Designing a minibinder against the ribosomal processing protease Prp

A methionine begins the chain of Prp, the bacterial ribosomal processing cysteine protease, and offers a binder both a flexible hydrophobic side chain and polar backbone groups. The rest of the site consists mainly of lysine-rich strands and neighbouring loops.

The target sequence is: MVKVTIYKDPDGRYEGFDCTGHARYADVGQDIVCAGVSALVINTINSVENLTENAAEAESDEETGEIRFRFKGQADANGKLLMDSLVLGLEGIQVNYGNNYLVLKIKEV

The starting design, an 84-residue minibinder, is: SFRPEALEGASDEEKVPLIAQAIREGKTELLSDEDVERALNASIALFDEARANGDEELAEIALGLVNDMHAVSKEIRERKRAAR

A model of the two together, with the target as the first chain:
């Protein structure tokens, strides 16, 4: 199961996200969801870094496959739009597959 | 019957049945976000393990627990937002 946690501050501004999950011995549905989530996450990180002025850090754990992404400062309007787009895509996956393969959590810090 | 002090010192795995009992008794207002998140993570781990072992019956039970913990997590978040 893949879990994505979206972090926001008390004003609702995005701080980043964590993507965790275990795909070992997963069925075809888990493989499809993992591929879709990975594509959305990687494209969002690349888009923030290459298409916006936002400073950000992305880390991945080679053993677990965990991805951690954080804005270094406050996300600007472009950063916000890209994060809104990520959430929209993940919600679309959630509607089609439920919690069988993806848990999406919003956390205010 | 559910007593919130039973969660003190309970492992993440032990929190799962205790929180499931609180849900059945309609006492979710007594639950903290942290305890529910730990139980959610433990339920996800149980689901992943059951599926890896081919135990479909346990996997379905664990998925029900994931759904319940996720729903309560959302309820707690909404309650905190309403209180601000």
């Amino acid at each position: 199961m893949v879990k994505v946690t979206i972090y926001k501050d008390p004003d609702g501004r995005y701080e980043g996200f964590d993507c965790t999950g275990h795909a070992r011995y997963a069925d075809v549905g888990q493989d499809i969801v993992c591929a879709g989530v990975s594509a959305l996450v990687i494209n969002t990180i690349n888009s923030v870094e290459n298409l916006t002025e936002n400073a950000a850090e992305a880390e991945s754990d080679e053993e677990t496959g965990e991805i951690r992404f954080r804005f270094k400062g406050q996300a600007d309007a472009n950063g916000k739009l890209l994060m809104d787009s990520l959430v929209l895509g993940l919600e679309g996956i959630q509607v089609n597959y439920g919690n069988n393969y993806l848990v999406l959590k919003i956390k205010e810090v | 019957s559910f007593r919130p002090e039973a969660l003190e010192g309970a492992s993440d795995e032990e929190k799962v049945p205790l929180i499931a009992q609180a849900i059945r008794e309609g006492k979710t207002e007594l639950l903290s976000d942290e305890d529910v998140e730990r139980a959610l993570n433990a339920s996800i781990a149980l689901f992943d393990e059951a599926r890896a072992n081919g135990d479909e019956e346990l996997a379905e039970i664990a998925l029900g627990l994931v759904n319940d913990m996720h729903a309560v997590s959302k309820e707690i978040r909404e309650r905190k937002r309403a209180a601000r």

The binder faces Prp with its second and third helices. Each mutant carries one binder edit and is compared with the parent sequence, meaning the best design so far. All structures and effects described here are computed predictions, and none has been checked by experiment.

With p.Val66His, in helix 3, predicted affinity is much lower. Valine rests against the target's Met1, whereas the mutant cannot be placed on Prp with confidence. A larger, more polar ring may fit poorly beside the methionine, though no reliable structure confirms this.

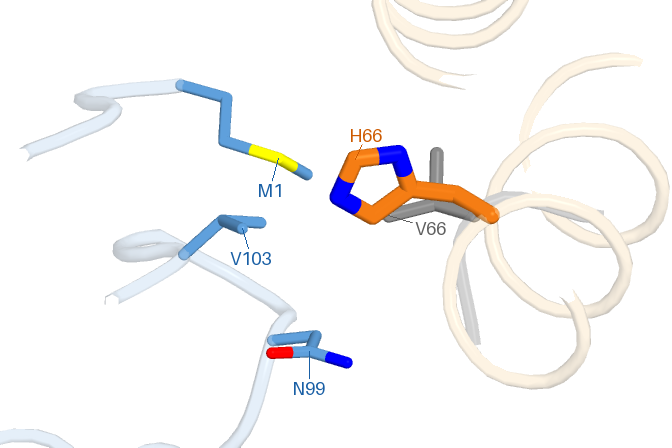
Close-up of p.Val66His laid onto the parent's pose, with the old side chain in gray, the new one in orange, and target residues Met1, Asn99 and Val103 in blue. Dashes in these pictures mark polar contacts in a single prediction; the text follows the consensus of the predictions, so the two can differ.

With p.Glu37Asp, in helix 2, predicted affinity is much higher. Glutamate forms salt bridges with the target's Lys3, Lys105 and Lys107. Aspartate, one methylene shorter, keeps those to Lys3 and Lys105 and also lies against Lys105. Elsewhere, binder Asp33 gains a bridge to that same lysine, while binder Arg77 comes near the like-charged target Lys8. The shorter acid probably fits the lysine cluster better. This mutant becomes the parent sequence.

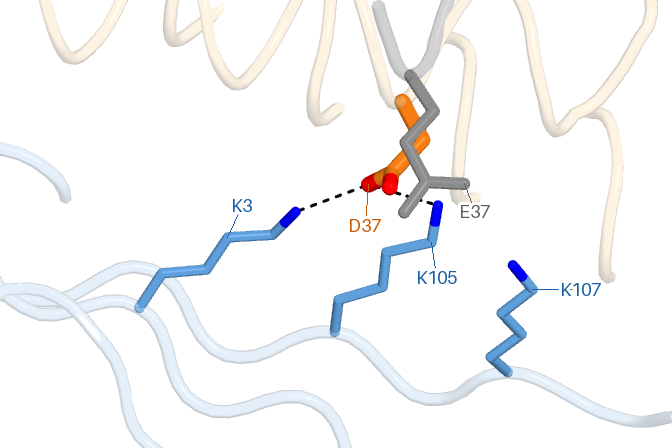
Close-up of p.Glu37Asp with target Lys3, Lys105 and Lys107.

The helix 3 edit p.His70Phe is predicted to impair binding. Histidine touches target Val103 and hydrogen-bonds to target Asn99 and the backbone of Leu104. Phenylalanine contacts Val103 and Leu104, but its ring has no nitrogen to form those bonds. Hydrophobic contact alone seems an inadequate replacement.

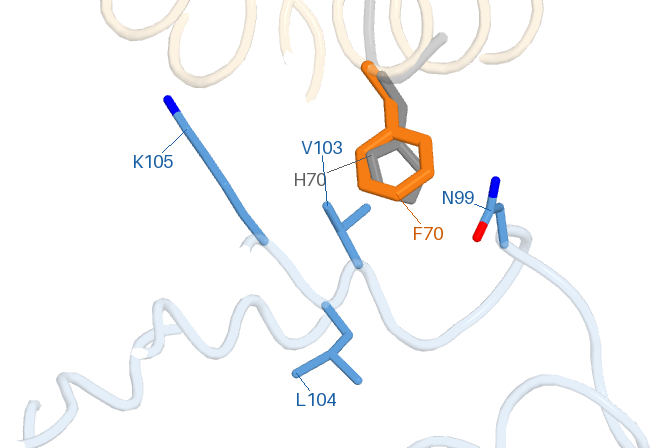
The p.His70Phe edit beside target Asn99, Val103, Leu104 and Lys105.

The p.Asp48Asn mutant, altered in helix 2, is a far poorer predicted binder. Aspartate hydrogen-bonds to the backbone of target Met1, and with asparagine no dependable binding arrangement emerges. The two side chains are nearly the same size, so the likely difference is charge, which could suit the amino end of the target chain.

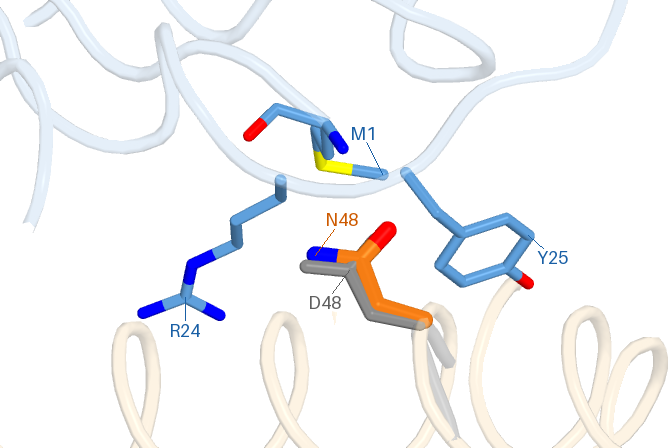
The p.Asp48Asn mutant laid onto the parent's pose, with target Met1, Arg24 and Tyr25.

At the binder's C-terminal tail, p.Arg84Ala leaves predicted affinity about the same. Arginine touches target Pro10, hydrogen-bonds to its backbone and pairs with target Glu108. Alanine makes no lasting contact, while binder Arg51 gains a salt bridge to target Asp27. The tail contacts may be worth little, or the new bridge may offset their loss. The parent sequence keeps arginine.

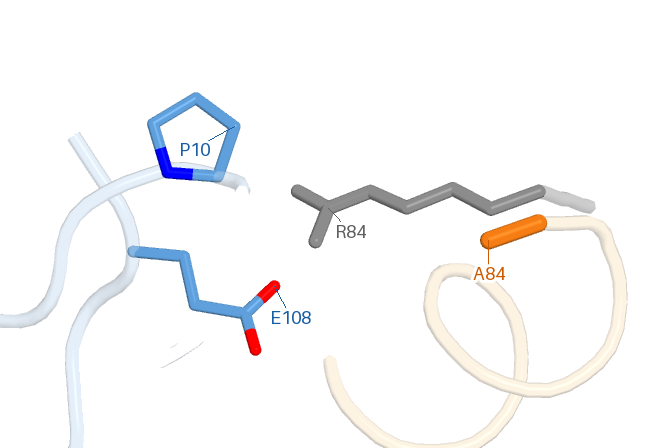
Close-up of p.Arg84Ala with target Pro10 and Glu108.

After p.Asp33Leu, in helix 2, predicted affinity decreases sharply. Aspartate forms a salt bridge with target Lys105, and the leucine mutant has no trustworthy placement on the target. Leucine cannot balance a lysine's charge, which plausibly explains the loss.

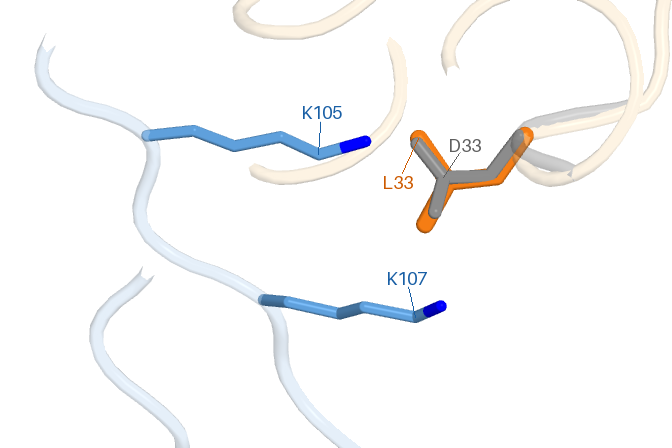
The p.Asp33Leu mutant laid onto the parent's pose, with target Lys105 and Lys107.

In helix 3, p.Leu63Thr gives a poorer predicted binder. Leucine lies against Asn99 and Asn100 in a target loop, whereas threonine only grazes Asn100. The shorter side chain apparently covers too little of the loop. Binder Arg51 again picks up target Asp27, but this does not make up the difference.

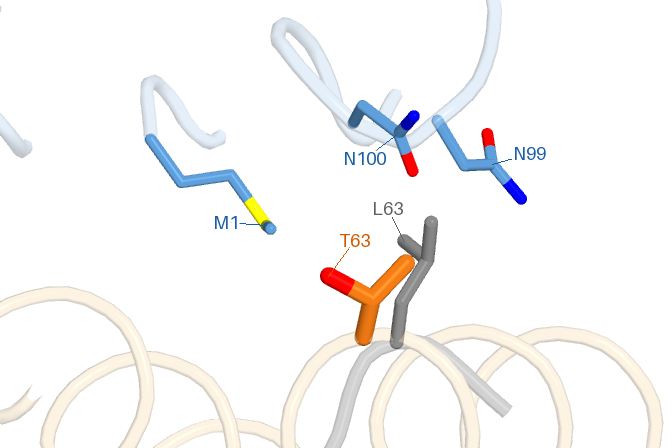
The p.Leu63Thr edit beside target Met1, Asn99 and Asn100.

The helix 2 edit p.Arg51Ala is predicted to leave binding essentially unchanged. Arginine's hydrogen bond to target Gln30 disappears, alanine just brushes target Arg24, and binder Phe47 gains contact with Arg24. The hydrogen bond seems dispensable, as polar contacts often are when water can replace them. The edit is not carried forward.

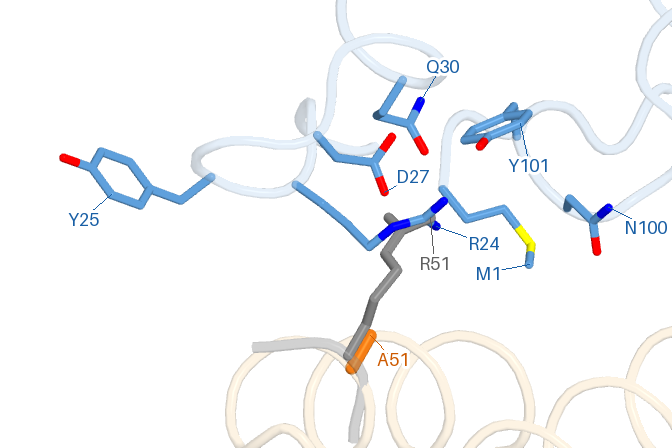
Close-up of p.Arg51Ala with target residues including Arg24, Asp27 and Gln30.

One helical turn away, p.Phe47Leu yields similar predicted affinity. Phenylalanine sits against target Met1, while leucine scarcely reaches it, and binder Val66 loses its own contact with Met1. Some loosening around the methionine thus appears tolerable. This suggests that p.Val66His suffers more from adding histidine than from losing valine's contact. The parent sequence stays as it is.

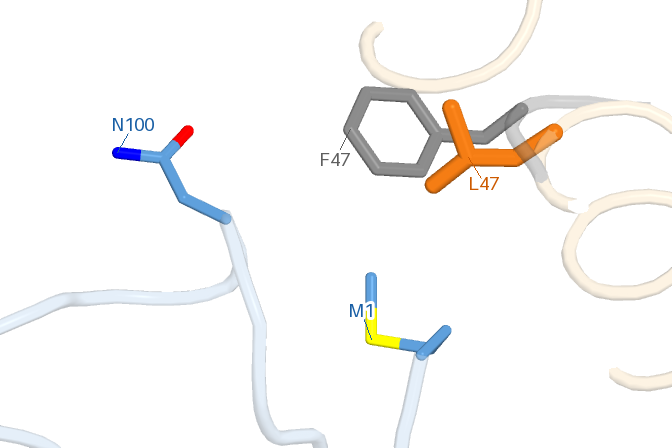
The p.Phe47Leu edit beside target Met1 and Asn100.

The helix 3 edit p.Arg77Tyr is predicted to improve binding. Arginine contacts target Ile106 but holds its positive charge near target Lys8. Tyrosine removes that pairing and lies against both Ile106 and Glu108 on the target strand. Binder Lys80 now touches Glu108 and forms a salt bridge with it, and binder Asp33 adds a bridge to target Lys107. Reduced repulsion and broader packing may both contribute. The parent sequence now carries Asp37 and Tyr77.

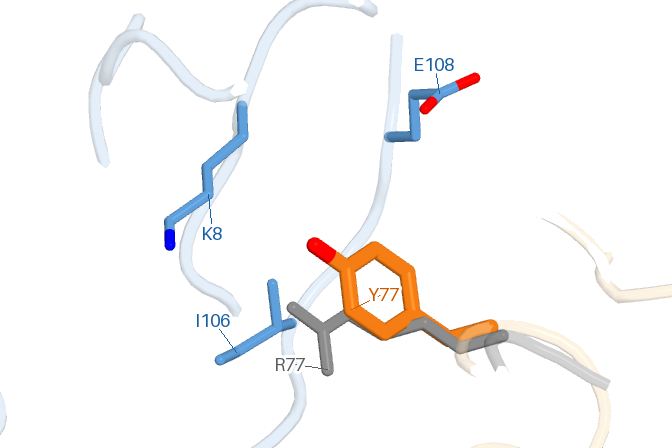
Close-up of p.Arg77Tyr with target Lys8, Ile106 and Glu108.

The p.Asp33Glu mutant is a comparable predicted binder. Glutamate preserves the salt bridges to target Lys105 and Lys107 and adds packing against Lys107, with no evident benefit. This position seems to accept an acid of either length, and the parent sequence retains aspartate.

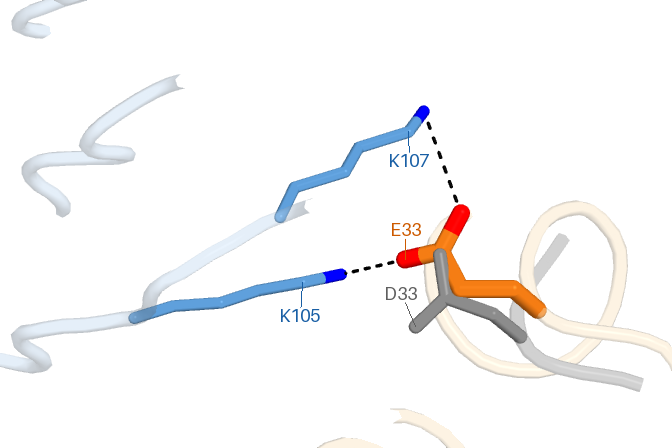
The p.Asp33Glu edit beside target Lys105 and Lys107.

With p.Asp48Met, predicted affinity decreases greatly. The new side chain lies against target Met1, but aspartate's hydrogen bond to the backbone of that residue is gone. Since both a neutral amide and a hydrophobic chain fare badly here, the carboxylate itself is probably what matters.

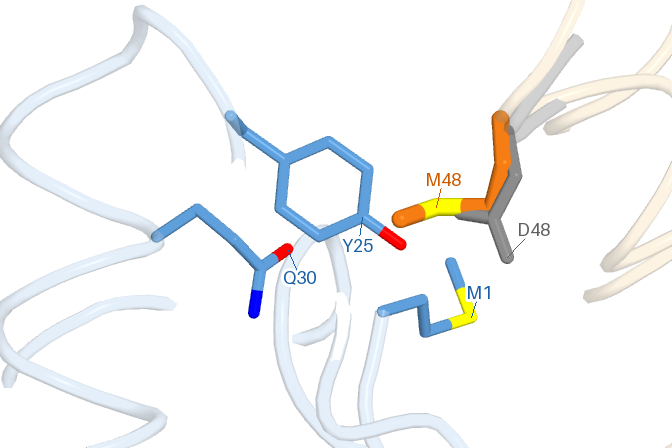
Close-up of p.Asp48Met with target Met1, Tyr25 and Gln30.

For p.His70Pro, predicted affinity is lower. Histidine's packing on target Val103 and its hydrogen bond to the Leu104 backbone give way to faint contact with both. Other contacts shift as well: target Lys107 pairs with binder Asp37 instead of Asp33, and binder Lys80 stops packing against target Glu108. Proline may distort helix 3, but it shares with phenylalanine the loss of the bond to Leu104, which suggests a common cause.

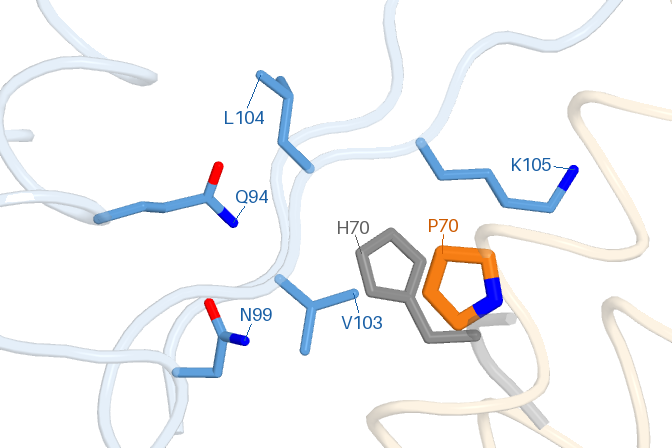
The p.His70Pro edit among target residues including Asn99, Val103 and Leu104.

Near the end of helix 3, p.Lys80Arg makes little difference to predicted affinity. Arginine keeps the salt bridge to target Glu108, though it loses lysine's packing against that residue. Either positive side chain appears to serve, and lysine remains in the parent sequence.

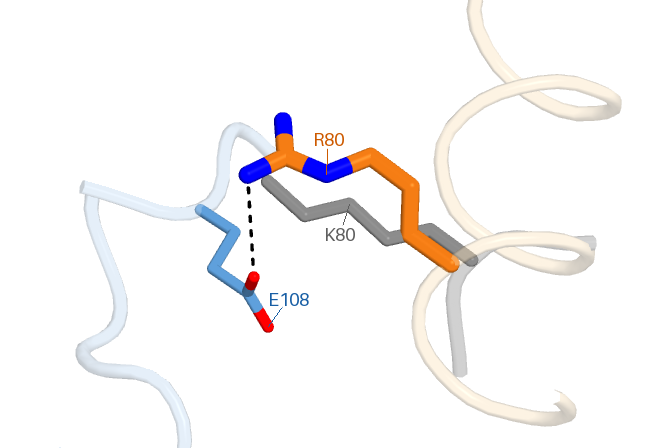
Close-up of p.Lys80Arg with target Glu108.

The p.Tyr77His mutant is a poorer predicted binder. Histidine still meets target Ile106 but lacks tyrosine's contact with target Glu108, and binder Lys80 loses both its packing and its salt bridge there. Histidine is usually uncharged, so avoiding repulsion is probably only part of tyrosine's advantage. The reach of the larger ring seems to count too.

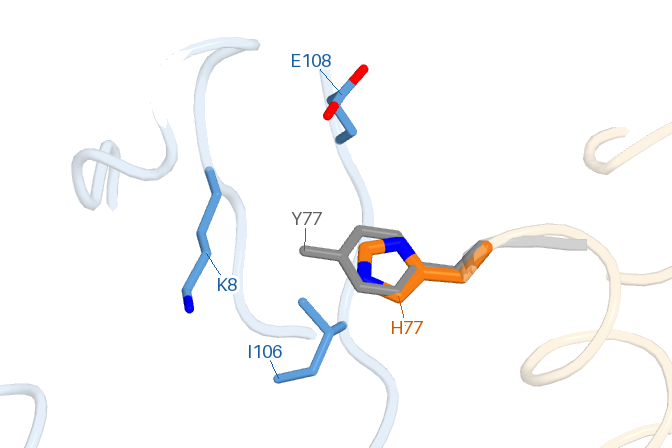
The p.Tyr77His edit beside target Lys8, Ile106 and Glu108.

The edit p.Asp37Glu, which restores the starting residue, is predicted to impair binding. Glutamate adds target Lys107 to aspartate's partners, Lys3 and Lys105, but binder Asp33 loses its own bridge to Lys107. The longer acid may compete with its neighbour for the lysines. With either arginine or tyrosine at binder position 77, aspartate is favored even though glutamate itself reaches more partners.

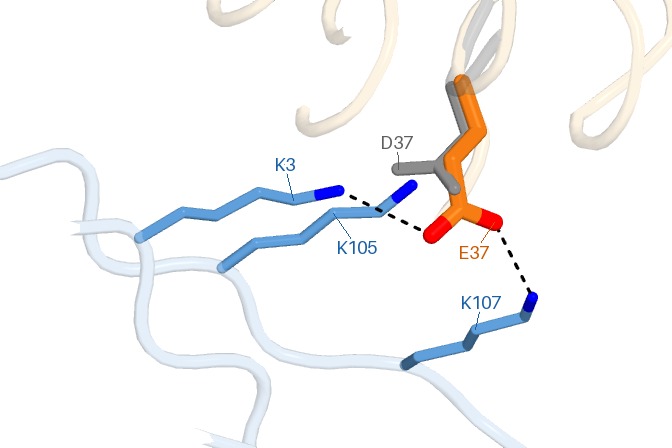
Close-up of p.Asp37Glu with target Lys3, Lys105 and Lys107.

When p.Asp33Leu is made in the parent sequence containing Tyr77, predicted affinity is much lower. The bridges to target Lys105 and Lys107 vanish, and leucine finds no stable partner. Binder Lys80 also loses its hold on target Glu108, so the disturbance appears to spread along the interface. Set beside the tolerated glutamate, this points to a need for negative charge.

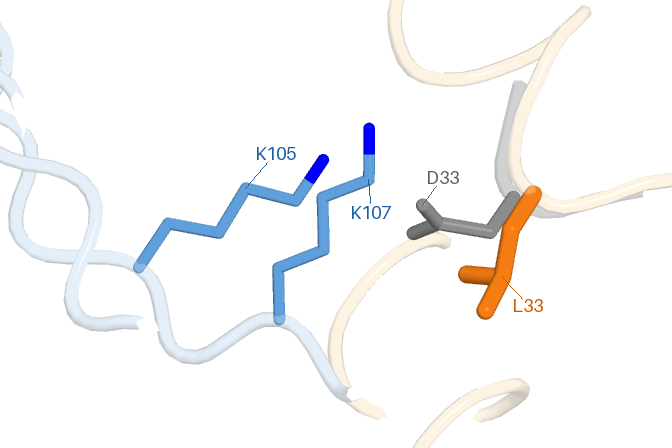
The p.Asp33Leu edit beside target Lys105 and Lys107.

With p.Leu63Trp, predicted affinity decreases. In this parent sequence leucine touches target Asn100, while tryptophan reaches target Met1 and Asn99 as well. The added contacts do not explain the decline. Taken with the threonine mutant, it may reflect a preference for a medium-sized aliphatic side chain.

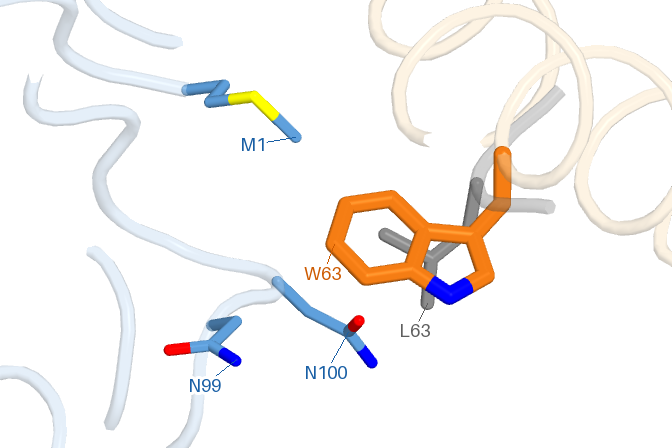
Close-up of p.Leu63Trp with target Met1, Asn99 and Asn100.

The best design of the series carries p.Glu37Asp and p.Arg77Tyr. It is a far better predicted binder than the start, and its interface is modelled with confidence.

Its sequence is: SFRPEALEGASDEEKVPLIAQAIREGKTELLSDEDVDRALNASIALFDEARANGDEELAEIALGLVNDMHAVSKEIYERKRAAR

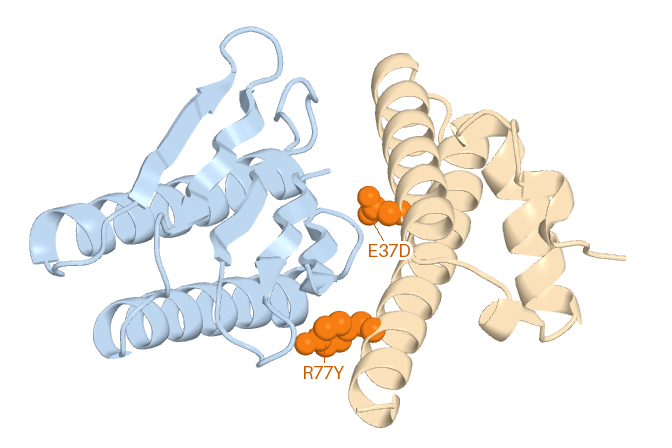
The whole final complex, with the target in pale blue, the binder in pale orange and the side chains that differ from the start as orange spheres.

The predictions favor a binder that presents acids from helix 2. Binder Asp48 meets the backbone of target Met1, while binder positions 33 and 37 share the target's Lys3, Lys105 and Lys107. Position 33 accepts aspartate or glutamate, and position 37 does better with aspartate. The uncharged replacements tried at 33 and 48 all carry large predicted penalties.

On binder helix 3, the predictions favor leucine at 63 against the target's Asn100 loop, valine at 66 beside target Met1, histidine at 70 to bond with the target's Leu104 backbone, and tyrosine at 77 across target Ile106 and Glu108. They argue against threonine or tryptophan at 63, histidine at 66, side chains that give up the hydrogen bond at 70, and a positive charge or smaller ring at 77. Binder positions 47, 51, 80 and 84 each tolerate the one replacement tried, which makes them the likeliest places to vary without losing predicted affinity.